Q: The target is a YdhG-like domain-containing protein from Caulobacteraceae, possibly just one domain of it, and the binder is a 68-residue minibinder.

Target sequence: MAAEPKTRPTDASVDDFLDASPPARQADARAVRDLLSEIAGAPAVMWGPSIVGFGSYSTGGAKPMDWPLLGFSPRKTELVLYFASDFPEREALLERLGKHRSAVSCVYIKRLADIDLAVLRRLAEGSAAWTRAGHTTC

Starting binder: SKLYEEALNEVLKQFPEKEAKLLRKYILKSPLYKKLIKSDEIKYEDDAIFFFMMMAFRYTPKIRKQLQ

Co-folded model of the target and the binder:
């Protein structure tokens, strides 16, 4: 009945993945990798073919699954970062972030030069803390 | 959209059939899903999968109580 999840930790090289990503995003992607690794206190791991994840938590239930505490992906024309949709201060921080668009848990930025990196750090910290406190988030 | 439908279906495959049916019901009626379809800003299936998995986690405790 249940299929194996595609978004799961793998042994694939994060460095190889980033080296294969669009050249315009590679430097920014490496900066995001280092930032999220520091906040999560965990190394970068590939979760499936395209998501770089940091840390993990378990969802429980009949078939418990691991899910990354923080994550991002360098897409063709932008970076996406995943943050809990309902942690305190999220919306206030997004208003201060700089040029971005958001769609529920997904925050898209084209270049780190367009945003305030200290605000991005606070977004990631808030999301990680919310999830570590055991809140089921989206 | 086809992208969101495919992503939701991929997520629901991870759950037993009875749970998946209720999860679909709660997710499709949720304010966050309605916000997503109005904005239509997710362009990548893996990003939609990420969102829908987190939504599934949000409703799992409630639906399991209902199924007991």
């Amino acid at each position: 009945m249940a299929a194996e999840p595609k978004t799961r930790p793998t042994d694939a090289s994060v460095d190889d993945f980033l080296d294969a990503s669009p050249p315009a995003r590679q430097a920014d992607a490496r900066a995001v990798r280092d930032l999220l690794s520091e906040i999560a206190g965990a190394p970068a791991v590939m979760w499936g073919p395209s998501i770089v994840g940091f840390g993990s938590y378990s969802t429980g239930g009949a078939k418990p699954m691991d899910w990354p505490l923080l994550g991002f992906s360098p897409r063709k024309t932008e970076l996406v970062l995943y943050f809990a949709s309902d942690f305190p201060e999220r919306e206030a921080l997004l208003e201060r972030l700089g040029k971005h668009r958001s769609a529920v848990s997904c925050v898209y930025i084209k270049r780190l030069a367009d945003i305030d990196l200290a605000v991005l750090r606070r977004l990631a910290e808030g999301s990680a803390a919310w999830t570590r406190a055991g809140h089921t988030t989206c | 959209s086809k992208l969101y439908e495919e992503a939701l279906n991929e997520v629901l495959k991870q759950f037993p059939e009875k749970e998946a049916k209720l999860l679909r019901k709660y997710i499709l009626k949720s304010p966050l899903y309605k916000k997503l379809i109005k904005s239509d800003e997710i362009k990548y299936e893996d990003d939609a999968i990420f969102f829908f998995m987190m939504m599934a986690f949000r409703y799992t405790p409630k639906i399991r109580k209902q199924l007991q």

Where do they meet?

A: The binder's fourth helix lies across the target's strand residues Ile51 and Tyr82 and loop residues Trp67 and Pro68, with the target's Arg75 at one end and Cys138 at the other. The binder's first helix meets the target's N-terminal segment and Met65. All structures and outcomes here are computed predictions, not measurements. Each mutant is compared with the baseline, the best design so far.

Q: What does F50L do?

A: Predicted affinity falls sharply. In the binder's fourth helix, Phe50 rests against the target's Ile51, Trp67, Pro68 and Tyr82. Leucine reaches only Trp67 and Tyr82, so it probably underfills this hydrophobic patch.

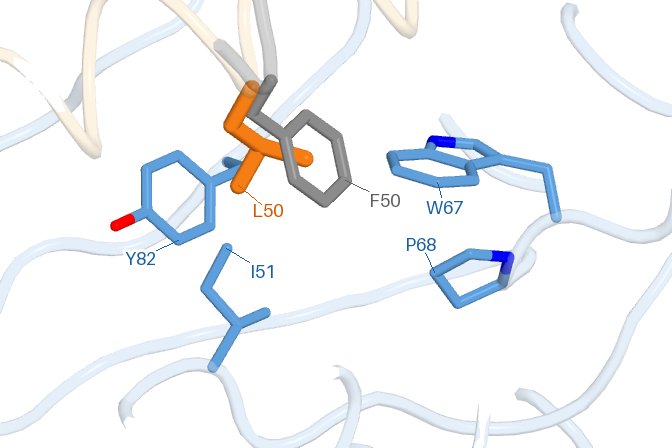
F50L beside the target's Ile51, Trp67, Pro68 and Tyr82, with the old side chain gray, the new one orange and target residues blue. In every panel, a dashed line is a polar contact in that particular model; the discussion ignores those that don't recur across predictions.

Q: And I42T?

A: It is expected to reduce affinity greatly. The binder's loop residue Ile42 only grazes the target's Ala103, Val104, Cys106 and Tyr108, and threonine grazes just Ala103 and Tyr108. Such faint contacts hardly explain the loss; perhaps the loop needs a hydrophobic residue to hold its shape.

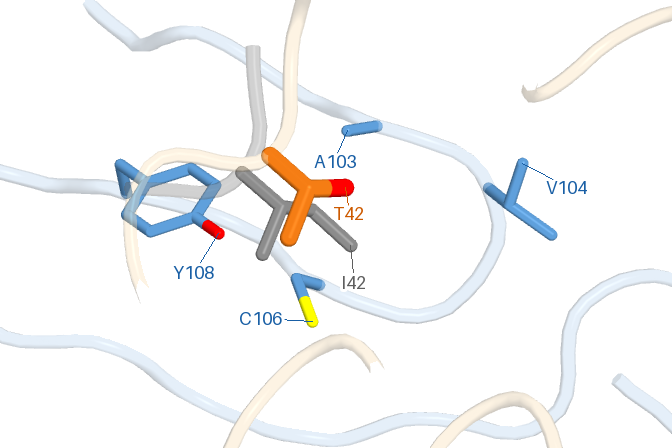
I42T with the target's Ala103, Val104, Cys106 and Tyr108.

Q: How does F50W fare?

A: Predicted affinity rises. Tryptophan keeps the phenylalanine's partners and also reaches the target's Gly71. Its broader ring system plausibly covers the patch more fully. This mutant becomes the baseline.

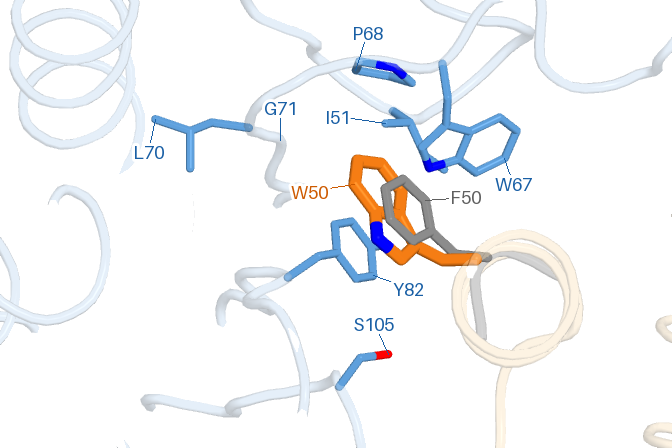
F50W among the target's Ile51, Trp67, Pro68, Gly71 and Tyr82.

Q: What about L36W?

A: This substitution is expected to reduce affinity. In the binder's third helix, leucine and tryptophan both lean on the target's Val104, so the added bulk finds no new partner. The binder's Trp50 also loses touch with the target's Gly71, which may reflect a small change in fit. Leu36 stays.

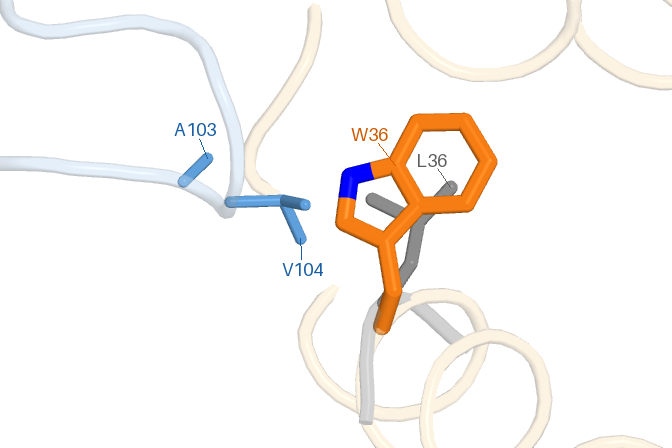
L36W next to the target's Ala103 and Val104.

Q: What happens with Q14V?

A: Predicted affinity is essentially unchanged. Gln14, in the binder's first helix, lies against the target's Pro5 and Met65. Valine keeps both and adds Ala3, but the binder's Glu10 loses a hydrogen bond to the backbone of the target's Lys6. These changes may cancel, and Gln14 is retained.

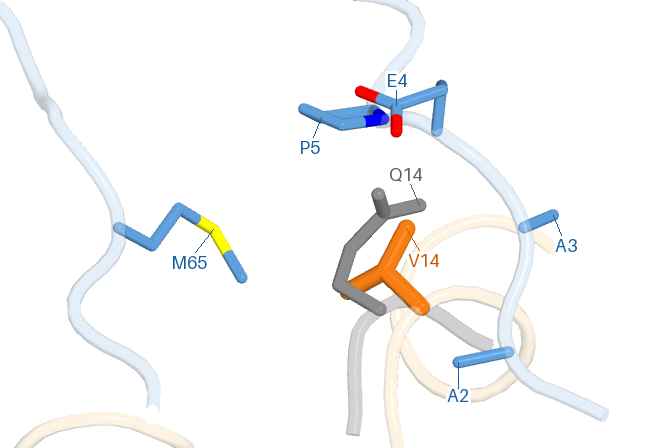
Q14V with the target's Ala3, Pro5 and Met65.

Q: And E6K+F15Q?

A: The pair is expected to enhance affinity. Position 6, in the binder's first helix, makes no lasting target contact with either residue. In the following loop, Gln15 preserves the phenylalanine's contact with the target's Met65 and adds a hydrogen bond to the Lys63 backbone. That bond may help, but the gain cannot be assigned to either substitution alone. Both enter the baseline.

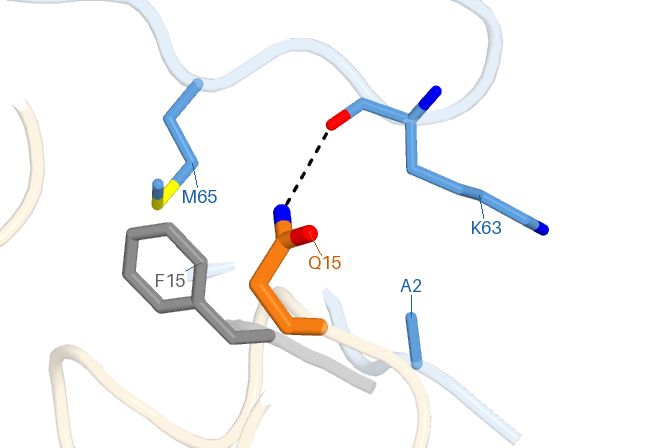
F15Q near the target's Lys63 and Met65.

Q: What comes of M53L+M55G?

A: Predicted affinity drops steeply, and the binder shifts on the target. Leu53 keeps the methionine's contacts with the target's Met65 and Trp67, and its backbone hydrogen-bonds to Thr137. Gly55 gives up the target's Cys138 and merely brushes Ser85 and Val104. Glycine could destabilize the binder's fourth helix, though the two effects cannot be separated. Both methionines stay.

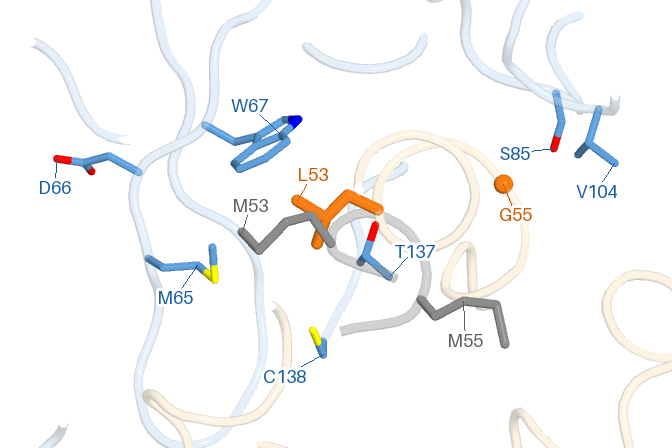
M53L+M55G with the target's Met65, Trp67, Ser85, Val104, Thr137 and Cys138.

Q: How about D47Y?

A: It is expected to reduce affinity severely, and the mutant has no reliably predicted placement on the target. Asp47, in the binder's fourth helix, forms a salt bridge with the target's Arg75 and hydrogen bonds with Tyr82 and Tyr108. A bulky, neutral tyrosine presumably cannot replace a small carboxylate among these hydrogen-bond donors.

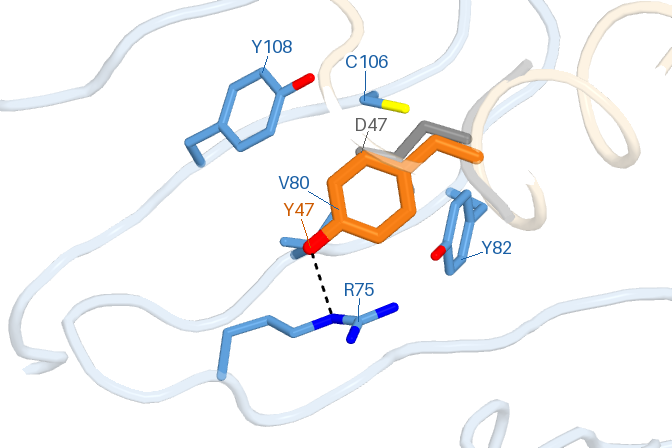
D47Y with the target's Arg75, Tyr82, Cys106 and Tyr108.

Q: What does E41Y+F57Y do?

A: Predicted affinity falls. In the binder's loop, Tyr41 extends the glutamate's contact with the target's Ala103 to Arg101 and Ser102. In the fourth helix, the new tyrosine still meets the target's Tyr57, Ser58, Thr59 and Thr136, but loses Asp66 and Trp67. The binder's Met54 also leaves the target's Trp67. Poorer coverage of that ring may matter, but neither substitution is isolated, and neither is kept.

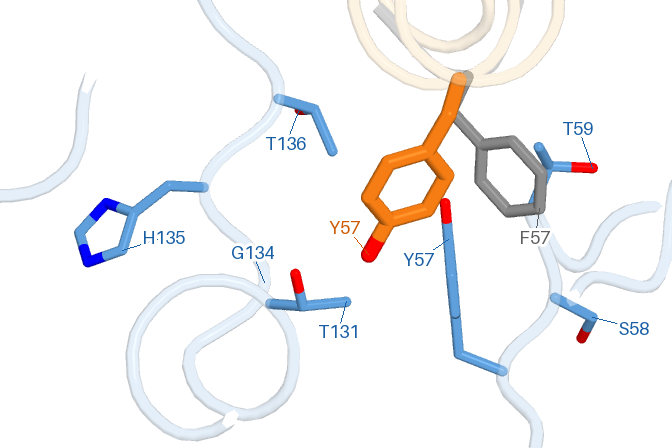
F57Y beside the target's Tyr57, Ser58, Thr59 and Thr136.

Q: And W50F+R58K?

A: A large fall in affinity is predicted. The binder's Phe50 keeps the tryptophan's partners except the target's Gly71. Further along the helix, Lys58 touches the target's Cys138, as arginine does, and adds Thr136. The binder's first helix also loses hydrogen bonds to the target's N-terminal backbone. The smaller ring is a plausible cause, given F50W, but this pair cannot establish that.

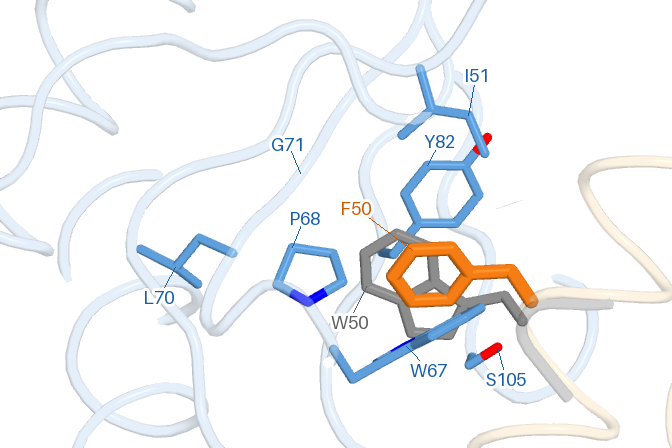
W50F with the target's Ile51, Trp67, Pro68, Gly71 and Tyr82.

Q: What is the effect of Q15E?

A: It is expected to reduce affinity. The binder's Gln15 hydrogen-bonds to the backbone of the target's Lys63 and rests on Met65, whereas glutamate holds no persistent contact. Glutamine's amide can donate a hydrogen bond and a carboxylate cannot, which may explain the difference.

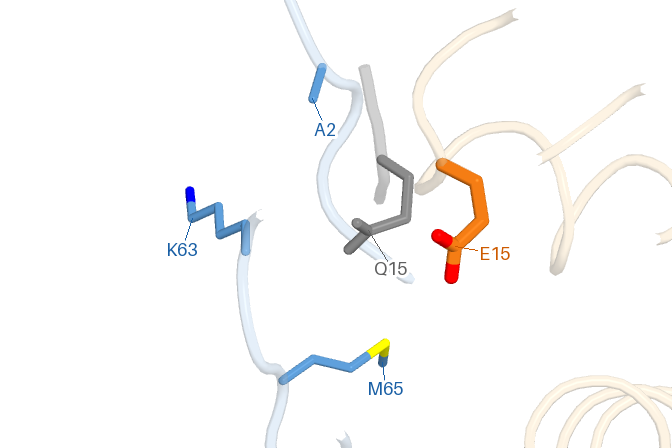
Q15E near the target's Lys63 and Met65.

Q: How does L32F do?

A: Predicted affinity rises. Both side chains reach from the binder's third helix to the target's Cys138, so no new partner explains the gain. The aromatic ring may sit more snugly against the cysteine or steady the binder's helices. Phe32 joins the baseline.

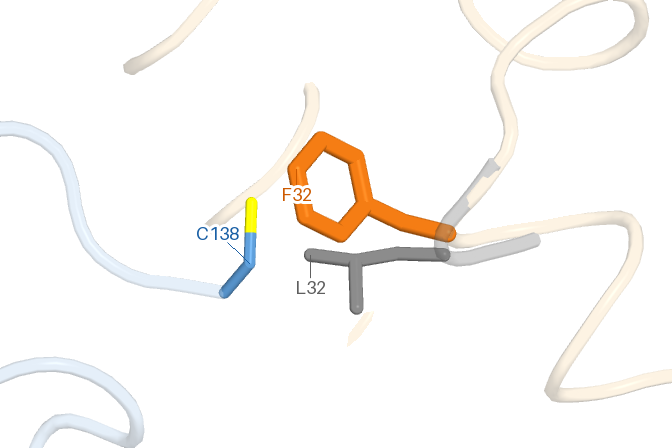
L32F beside the target's Cys138.

Q: What about Q15L+D46V?

A: Together they are expected to reduce affinity substantially. The binder's Leu15 still touches the target's Met65 but loses the hydrogen bond to Lys63. Val46, in the fourth helix, lies against the target's Ile51 just as aspartate does, while removing a negative charge near the target's Arg75. Either change could contribute.

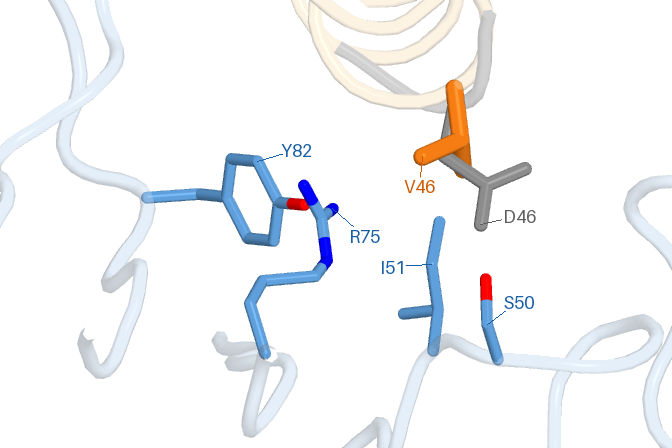
D46V with the target's Ser50, Ile51, Arg75 and Tyr82.

Q: And Q15L alone?

A: Predicted affinity falls, though less than with the pair. Leucine again keeps the target's Met65 without bonding to the Lys63 backbone, which supports a role for the glutamine's amide. The milder loss suggests that D46V carries a cost of its own in the double mutant.

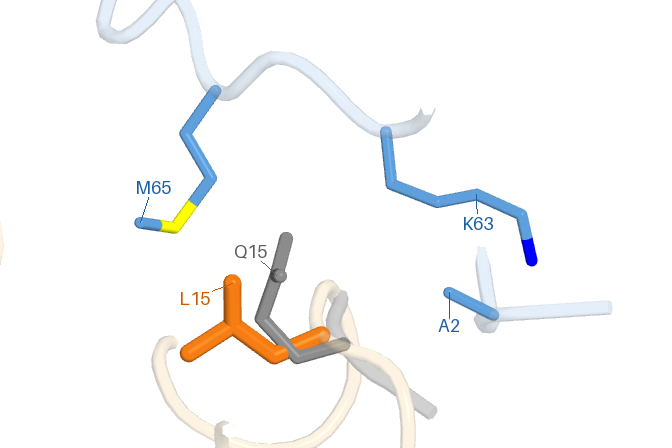
Q15L near the target's Lys63 and Met65.

Q: What does I42L do?

A: Predicted affinity holds about level. Leucine trades the isoleucine's glancing contacts for a firmer one with the target's Val104. Set beside I42T, this suggests that the binder's loop needs hydrophobic bulk more than one exact shape. The baseline keeps Ile42.

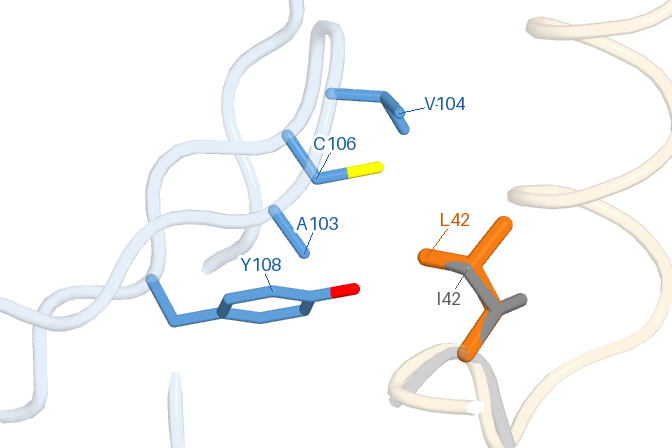
I42L with the target's Ala103, Val104, Cys106 and Tyr108.

Q: How does W50F fare by itself?

A: It is expected to reduce affinity greatly. In this baseline, both rings touch the target's Ile51, Trp67, Pro68 and Tyr82, so tryptophan's advantage probably lies in how fully it covers them. The binder's Glu10, Lys13 and Gln15 also lose hydrogen bonds to the target's backbone. W50F could thus account for the loss with W50F+R58K, leaving the effect of R58K unknown.

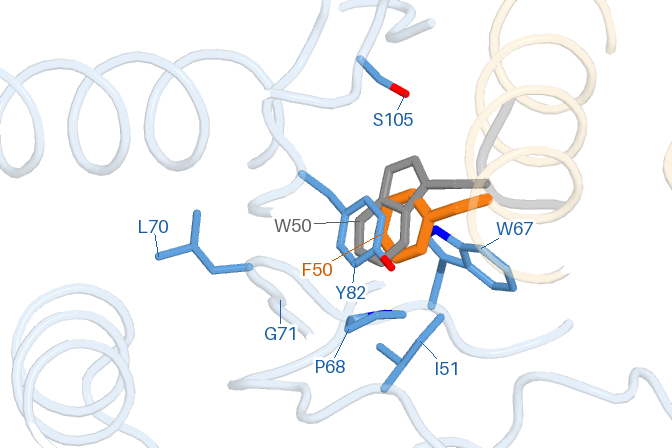
W50F among the target's Ile51, Trp67, Pro68 and Tyr82.

Q: Which design is best overall?

A: The one carrying E6K+F15Q+L32F+F50W. Its predicted affinity is far above that of the starting binder, and its interface is modelled with confidence.

Final binder: SKLYEKALNEVLKQQPEKEAKLLRKYILKSPFYKKLIKSDEIKYEDDAIWFFMMMAFRYTPKIRKQLQ

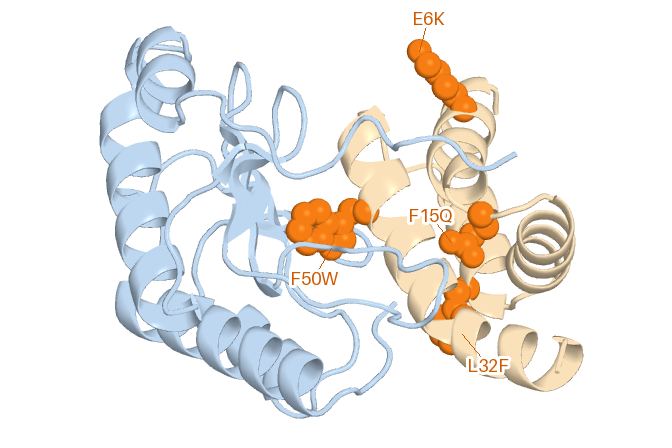
The whole final complex, with the target pale blue, the binder pale orange and side chains that differ from the start as orange spheres.

Q: What does this target want from a binder?

A: The predictions favor tryptophan at binder position 50, over the target's Ile51, Trp67, Pro68 and Tyr82, and aspartate at 47, facing the target's Arg75, Tyr82 and Tyr108. Around that core, they favor glutamine at binder position 15 to bond with the target's Lys63 backbone, phenylalanine at 32 against the target's Cys138, and isoleucine or leucine at 42. Position 14 accepts glutamine or valine.

They disfavor leucine or phenylalanine at binder position 50, tyrosine at 47, threonine at 42, tryptophan at 36, and glutamate or leucine at 15. Aspartate looks safer than valine at 46. M53L+M55G and E41Y+F57Y are disfavored as pairs, with each substitution's share unresolved.